Engineer: The surface this antibody Fv covers is a largely helical face of Golgi-associated PDZ and coiled-coil motif-containing protein.

The target sequence is: MAIGTTGIQWLDLLESEFDKSFVDLDMLIGEVDEDQIEIIYAARQKLTALSTAFAQLSHKSQVVFENSMKLEDRQLFAAKNRDERTFVLDASRYF

The starting Fv is: VH: EVTLKESGPALVKPTQTLTLTCTFSGFSMSTEPVFAGWIRQPPGKALEWLANINPSNLKVYNPSLKNRLTISKDTSKNQVVLTMTNMDPVDTATYYCARIRFSGMDVWGQGTMVTVSS VL: DIQMTQSPSSLSASVGDRVTITCLASEDIAGALAWYQQKPGKAPKLLIYAADVLKSGVPSRFSGSGSGTDYTLTISSLQPEDFATYYCQQYYGLLFTFGGGTKVEIK

Backbone model:
Amino acid sequence: MAIGTTGIQWLDLLESEFDKSFVDLDMLIGEVDEDQIEIIYAARQKLTALSTAFAQLSHKSQVVFENSMKLEDRQLFAAKNRDERTFVLDASRYF
Amino acid sequence: EVTLKESGPALVKPTQTLTLTCTFSGFSMSTEPVFAGWIRQPPGKALEWLANINPSNLKVYNPSLKNRLTISKDTSKNQVVLTMTNMDPVDTATYYCARIRFSGMDVWGQGTMVTVSS
Amino acid sequence: DIQMTQSPSSLSASVGDRVTITCLASEDIAGALAWYQQKPGKAPKLLIYAADVLKSGVPSRFSGSGSGTDYTLTISSLQPEDFATYYCQQYYGLLFTFGGGTKVEIK
Repeated sequence: MAIGTTGIQWLDLLESEFDKSFVDLDMLIGEVDEDQIEIIYAARQKLTALSTAFAQLSHKSQVVFENSMKLEDRQLFAAKNRDERTFVLDASRYF
Repeated sequence: EVTLKESGPALVKPTQTLTLTCTFSGFSMSTEPVFAGWIRQPPGKALEWLANINPSNLKVYNPSLKNRLTISKDTSKNQVVLTMTNMDPVDTATYYCARIRFSGMDVWGQGTMVTVSS
Repeated sequence: DIQMTQSPSSLSASVGDRVTITCLASEDIAGALAWYQQKPGKAPKLLIYAADVLKSGVPSRFSGSGSGTDYTLTISSLQPEDFATYYCQQYYGLLFTFGGGTKVEIK
């Protein structure tokens, strides 16, 4: 995850907040007693699994958003080049 | 933009201790926790992970080398340091440092070649 | 310690070919898998993380897939600049492990 890689401001902010929470949780896990090393390893593995899922969701969200913007641009272009025709957006293209 | 640069000796004699320094630019360890690691690559061979230092300052070492490695950070100098004891000719490699995010090792230094020769 | 078995160790291909590289993890790594490209004399460059997420600026001909223990890097149409060595790397938990690498050469 890197701030600014998506180009979408609200998604960039969400990724930044996720990174901050990731670091905070890693630091809390680091406070666990050394005698609990198996729990520490397991906790960090689960933290990695959560961050992997977040990365995949963040990426999918960006793709959906970009496709939505492309469709909106097509609709606006068609409206400007077509004076009386209505461009009907088929919702099934989004889902 | 974050960049990393390794520095240290190009030539080390067997049994000596190697100290490598990774200097961060475009990133301040005084304001942001660092997650960084060291990786080496013998000539013509695969990458081998050596050690990480986590944001929590947890230090993790390759188990096959753990008694020889020490990783640390110097926040005031914006540096991560690796020390490797009892060097041997088989330790001849290019040594890299890298920044770690939950998205992998996303920034690498250019690497520094260390030759161990008797 | 999680072992990564990468195959093949080398391959020869022509420009335009579809290339597939495989990594097998010795245990479930929950998609915490990255792919790196390394050209001679250069540092590795991150291509893919989280098994299938392309890093910004990486060409769309690169793709990753897999879950659990089985992971794949695919180059859909090989280009001259893609001749390099590719490494997988697991980052599940504390101990990182690289695969042995795959050298991709021009036929």

What sits where?

Analyst: Numbering each chain sequentially, the heavy chain covers hydrophobic target residues F22 and V23 and charged D26 and R44. The light chain follows the target helix from Y41 to H59. All structures and binding outcomes here are computed, and none is measured.

Engineer: Take heavy-chain N to H at position 54, S to H at 56 and F to Y at 102. N54 and S56 hydrogen-bond to target D26, S56 also to R44, and F102 nestles among target F18, F22, S51, F54 and A55. Is this variant a stronger or weaker candidate?

Analyst: Neither; it is predicted to be equivalent, so the start remains the current lead. H54 bonds to target R44, H56 meets M27 and G30, and Y102 keeps F22 and S51. The new contacts may offset the lost D26 bonds.

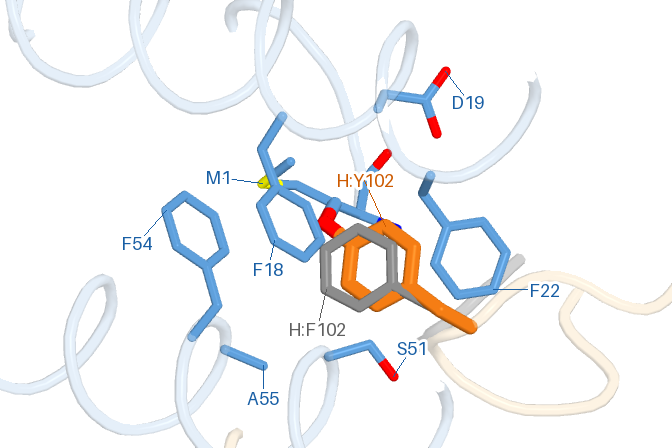
Heavy-chain F to Y at position 102, old side chain gray and new orange, with target residues including F22 and S51 in blue. In every panel, a dashed line is a polar contact in that particular model; some don't hold up in repeat predictions, and the text doesn't count them.

Engineer: Consider light-chain A to V at position 32, D to L at 52 and V to Y at 53. A32 grazes target T48 and T52, D52 grazes Q56, and V53 rests against Q56 and H59. A better or worse binder?

Analyst: Far worse in the prediction, with no reliable placement on the target. Extra bulk at 32 or 53 may crowd the helix.

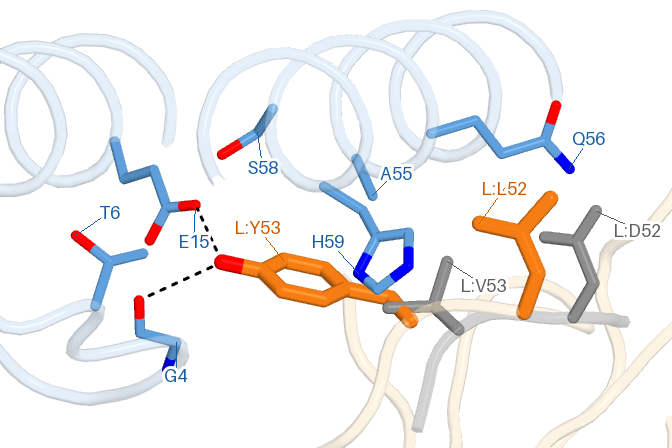
Light-chain V to Y at position 53 and D to L at 52, near target A55, Q56 and H59.

Engineer: Heavy-chain N54 bonds to target D26, and light-chain D52 skims Q56. After N to L at position 54 and D to L at 52, how well does it bind?

Analyst: Better than before, by prediction, and this becomes the current lead. Heavy-chain L54 lies against target R44, and light-chain L52 against Q56 and H59, although heavy-chain S56 and L58 lose R44. Leucine can cover the nonpolar parts of polar side chains, which may explain the gain, but neither edit is isolated.

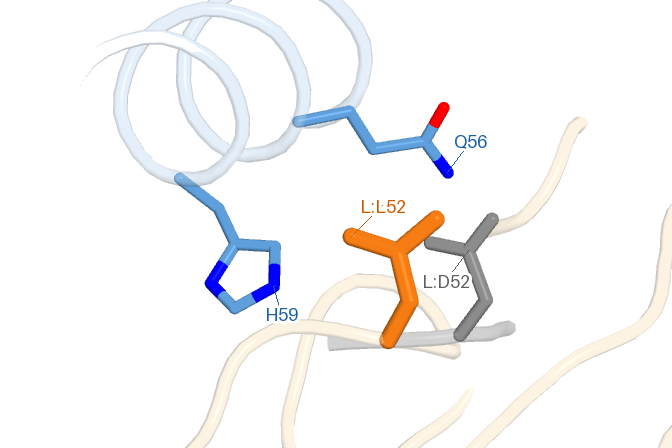
Light-chain D to L at position 52, with target Q56 and H59.

Engineer: Light-chain A50 touches target T52 and has a backbone hydrogen bond with Q56; Y92 touches target Q45, and L94 meets Y41 and R44. Are A to I at position 50, Y to H at 92 and L to A at 94 beneficial?

Analyst: No, they are predicted to be severely detrimental, leaving no trustworthy complex. Isoleucine may not fit where alanine sits, while shortening 94 probably sacrifices packing.

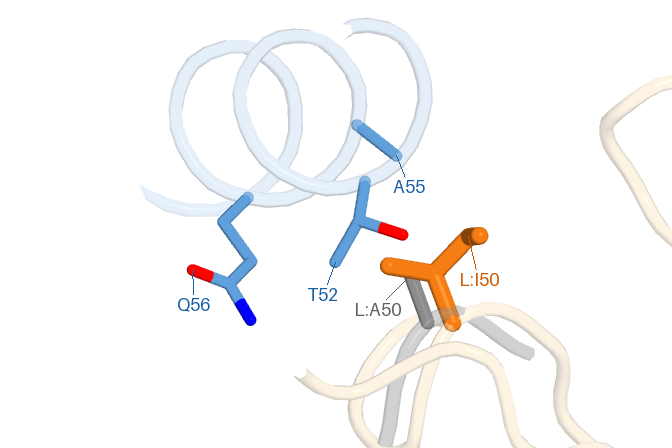
Light-chain A to I at position 50, with target T52, A55 and Q56.

Engineer: Try heavy-chain F to L at position 102, with light-chain A to S at 50 and L to Q at 52. F102 covers the target's F22 patch, A50 meets T52 and Q56, and L52 meets Q56 and H59. Tighter, looser or the same?

Analyst: About the same, as modelled. L102 retains target F18, D19 and F22, S50 preserves alanine's contacts, and Q52 hydrogen-bonds to Q56. That bond may balance heavy-chain losses, including contacts with target V23 and D26.

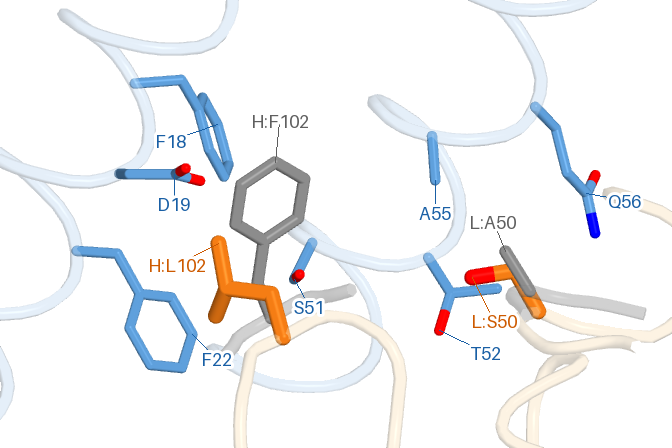
Heavy-chain F to L at position 102 and light-chain A to S at 50, near target F22, T52 and Q56.

Engineer: Heavy-chain F35 brushes target F22 and R44, while N57 has no lasting contact. Do F to Y at position 35 and N to G at 57 give the target a stronger partner?

Analyst: No, an equivalent one is predicted, so neither edit is kept. Y35 hydrogen-bonds to target R44, and G57 stays clear. An exposed bond may earn little in competition with water.

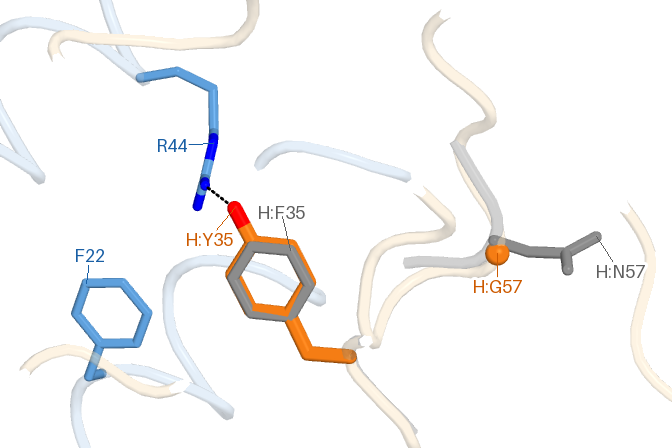
Heavy-chain F to Y at position 35 and N to G at 57, with target F22 and R44.

Engineer: Heavy-chain R101 forms a salt bridge with target D19; light-chain Y49 touches A55, and L52 touches Q56 and H59. With R to V at position 101, Y to R at 49 and L to T at 52, is the candidate stronger or weaker?

Analyst: Weaker, the prediction suggests. V101 and R49 make no stable contact, and the threonine only skims target Q56. Losing both charge pairing and packing is the likely cost.

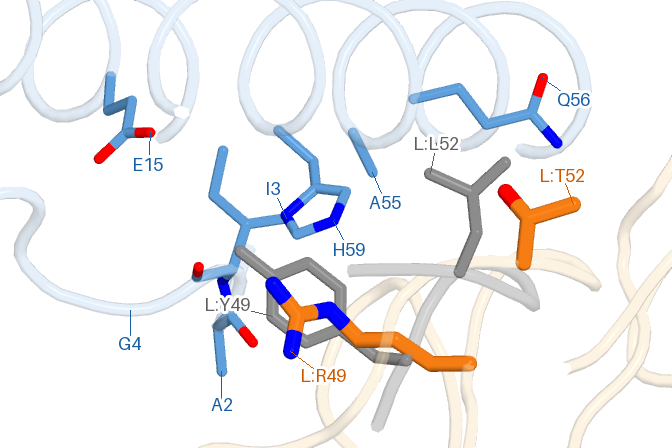
Light-chain L to T at position 52 and Y to R at 49, near target A55, Q56 and H59.

Engineer: What about heavy-chain F to Y at position 102, with light-chain Y to E at 49 and A to L at 50? The old residues touch the target's F22 patch, A55 and T52, respectively. Better or worse?

Analyst: A much worse predicted binder, without a dependable pose. Y102 appears tolerable in an earlier variant, so suspicion falls on charge at 49 or bulk at 50.

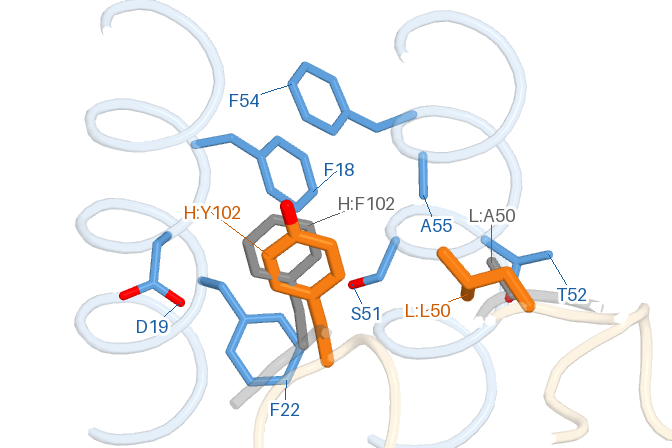
Heavy-chain F to Y at position 102 and light-chain A to L at 50, near target F22, T52 and A55.

Engineer: Heavy-chain L58 grazes target I40, R101 pairs with D19, and light-chain A50 sits against T52. How does binding fare after L to A at position 58, R to Y at 101 and A to L at 50?

Analyst: It is expected to be far poorer, and no convincing arrangement emerges. Tyrosine cannot keep the salt bridge, and a large residue at 50 is again a suspect.

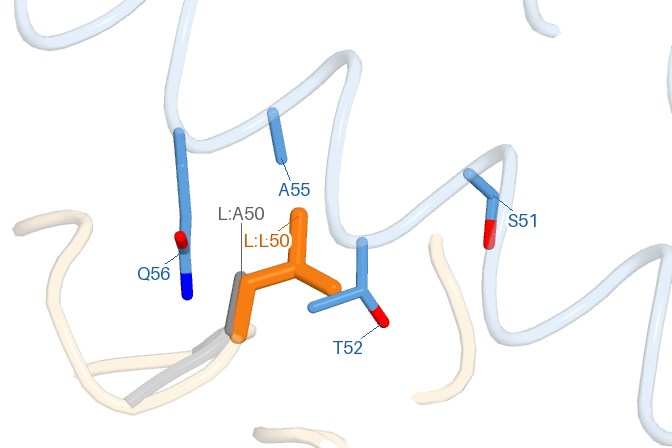
Light-chain A to L at position 50, overlaid on the current lead's pose, with target S51, T52, A55 and Q56.

Engineer: Heavy-chain P33 rests on target V23 and M27. Light-chain G31 skims target T52 and Q56, and A32 skims T48 and T52. Do P to I at position 33, G to H at 31 and A to L at 32 help engagement?

Analyst: No, computed engagement suffers greatly, and the pose is uncertain. Replacing proline and glycine could reshape the loops, or L32 could crowd the helix.

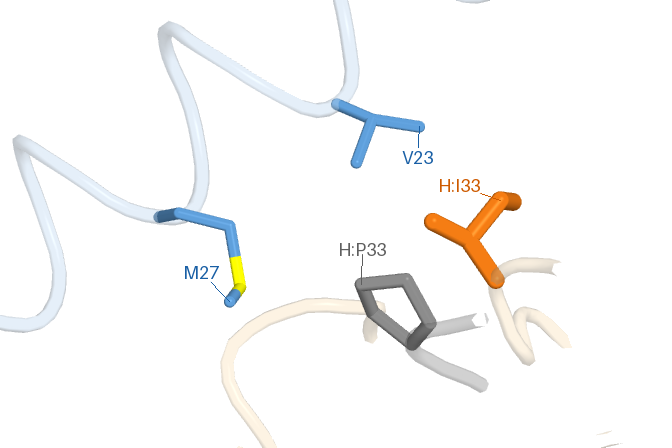
Heavy-chain P to I at position 33, with target V23 and M27.

Engineer: Your verdict on light-chain A to Y at position 32 and Y to E at 91? A32 lightly touches target T48 and T52, and Y91 leans on T48.

Analyst: Much looser, as predicted, with no credible docking. Each enlargement of 32 so far accompanies a collapse, suggesting limited room, though burying glutamate at 91 could also be costly.

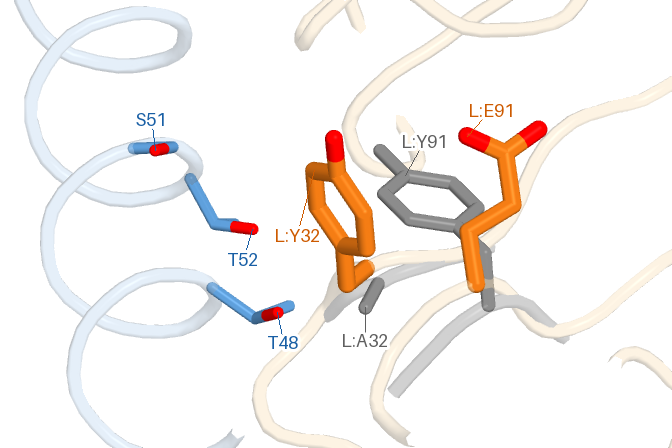
Light-chain A to Y at position 32 and Y to E at 91, with target T48, S51 and T52.

Engineer: Heavy-chain S56 contacts target D26 and M27. Light-chain G31 brushes target T52 and Q56, and light-chain L54 brushes H59. Do S to G at position 56, G to R at 31 and L to D at 54 make a stronger partner?

Analyst: No, a comparable one in the model. G56 only grazes target M27 and G30, and D54 still brushes H59. R31 hydrogen-bonds to target Q56, perhaps compensating for the serine's lost contacts.

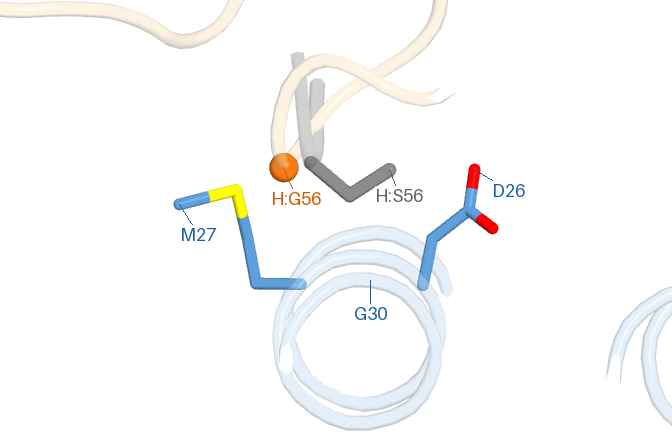
Heavy-chain S to G at position 56, with target D26, M27 and G30.

Engineer: Take heavy-chain F to Y at position 35, I to T at 100 and D to T at 106. F35 skims target F22 and R44; the others have no persistent contact. Stronger or weaker?

Analyst: Far stronger, by prediction, and it becomes the current lead. Y35 settles against target F22, V23 and D26 and hydrogen-bonds to D26, a natural fit for a ring bearing a hydroxyl. Heavy-chain F102 and S103 gain target M1 and light-chain A30 gains A49, while heavy-chain positions 54 to 56 give up contacts with D26 and R44.

Yet Y35 brings no gain when paired with G57. The threonines make no steady target contact, so they may act by reshaping their loop; the contacts cannot settle that.

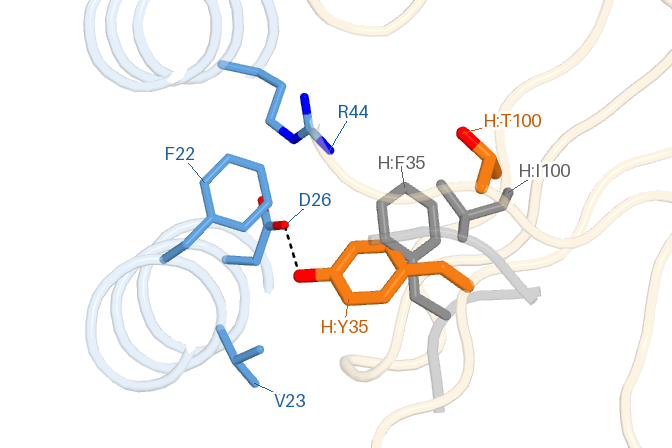
Heavy-chain F to Y at position 35 and I to T at 100, with target F22, V23, D26 and R44.

Engineer: Heavy-chain L54 now just grazes target D26 and R44, and light-chain G93 makes backbone hydrogen bonds with R44 and T48. How well does it bind after L to F at position 54 and G to L at 93?

Analyst: Less well, according to the model. The phenylalanine reaches target R44, but L93 trades its backbone bonds for packing against Q45. Glycine may permit a backbone shape that leucine resists.

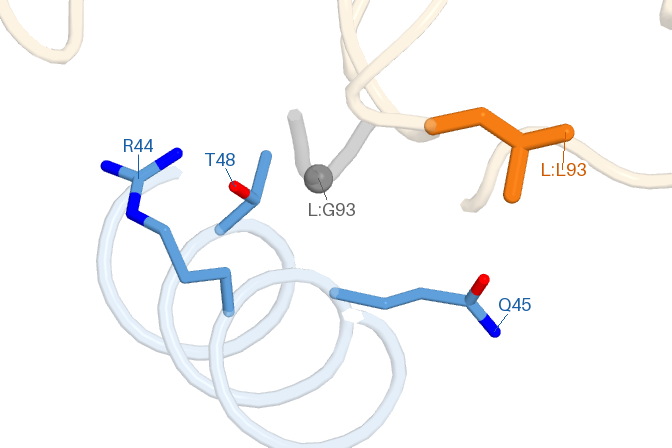
Light-chain G to L at position 93, with target R44, Q45 and T48.

Engineer: Light-chain Y49 now touches target M1, V53 touches A55 and H59, and L95 grazes Y41. Are Y to F at position 49, V to I at 53 and L to M at 95 beneficial?

Analyst: No, they are predicted to be inconsequential. I53 adds target Q56, F49 eases away from M1, M95 still grazes Y41, and light-chain A50 loses T52. These conservative edits may roughly cancel.

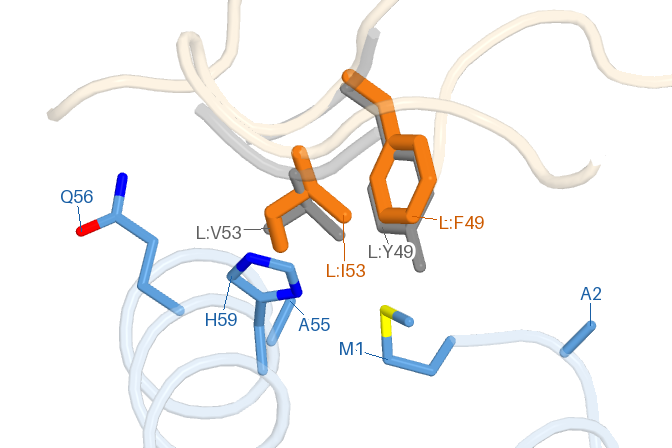
Light-chain V to I at position 53 and Y to F at 49, near target M1, A55, Q56 and H59.

Engineer: And light-chain A to N at position 50, Y to H at 92 and L to I at 94? A50 meets target T52 and Q56, Y92 meets Q45 and T48, and L94 meets I40, Y41 and R44. Tighter, looser or the same?

Analyst: Looser, as computed. N50 gains a hydrogen bond to target T52 and touches A55, but H92 loses T48, I94 loses I40, and contacts with target M1 thin out. The new bond probably cannot repay the lost packing.

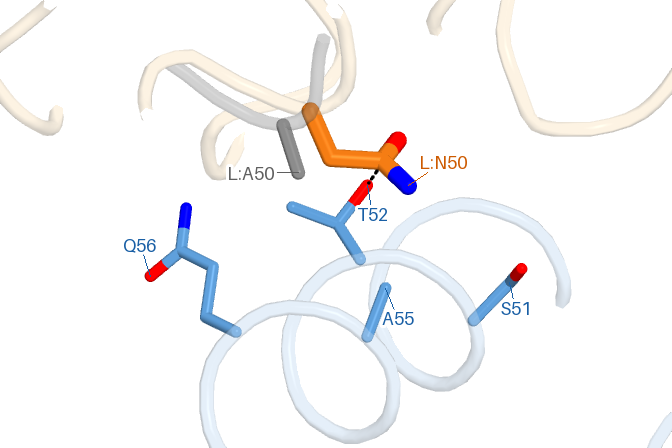
Light-chain A to N at position 50, with target S51, T52, A55 and Q56.

Engineer: Which design is best overall?

Analyst: The current lead, carrying heavy-chain Y35, L54, T100 and T106 and light-chain L52. It has a confidently modelled interface and is predicted to bind far better than the start.

Its sequence is: VH: EVTLKESGPALVKPTQTLTLTCTFSGFSMSTEPVYAGWIRQPPGKALEWLANILPSNLKVYNPSLKNRLTISKDTSKNQVVLTMTNMDPVDTATYYCARTRFSGMTVWGQGTMVTVSS VL: DIQMTQSPSSLSASVGDRVTITCLASEDIAGALAWYQQKPGKAPKLLIYAALVLKSGVPSRFSGSGSGTDYTLTISSLQPEDFATYYCQQYYGLLFTFGGGTKVEIK

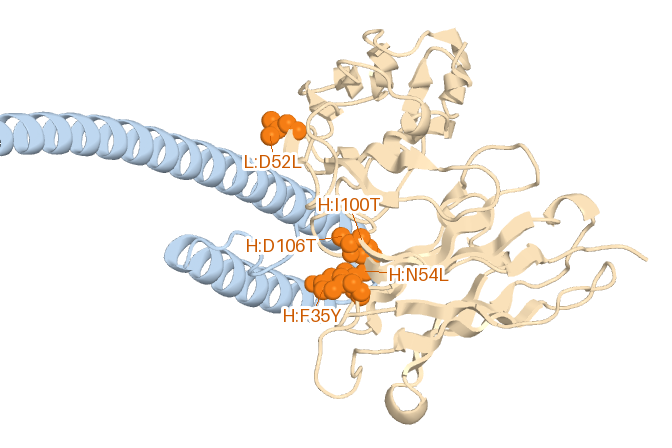
The final complex, target pale blue and binder pale orange, with side chains that differ from the start as orange spheres.

Engineer: What does this target want from a binder?

Analyst: On the heavy chain, the predictions favor tyrosine at 35 against target F22, V23 and D26, accompanied by threonines at 100 and 106. They also favor arginine at 101 opposite target D19 and a large, mostly nonpolar residue at 102.

On the light chain, they favor hydrophobic residues at 52 and 53 beside target H59, though glutamine at 52 seems tolerated. Y91, Y92, G93 and L94 carry the stretch from target I40 to T48.

Because the edits come in groups, individual blame remains an inference. Still, the predictions argue against removing heavy-chain R101, putting charge at light-chain 49 or 91, or adding bulk at light-chain 32, 50 or 93, where small residues appear to let the helix sit close.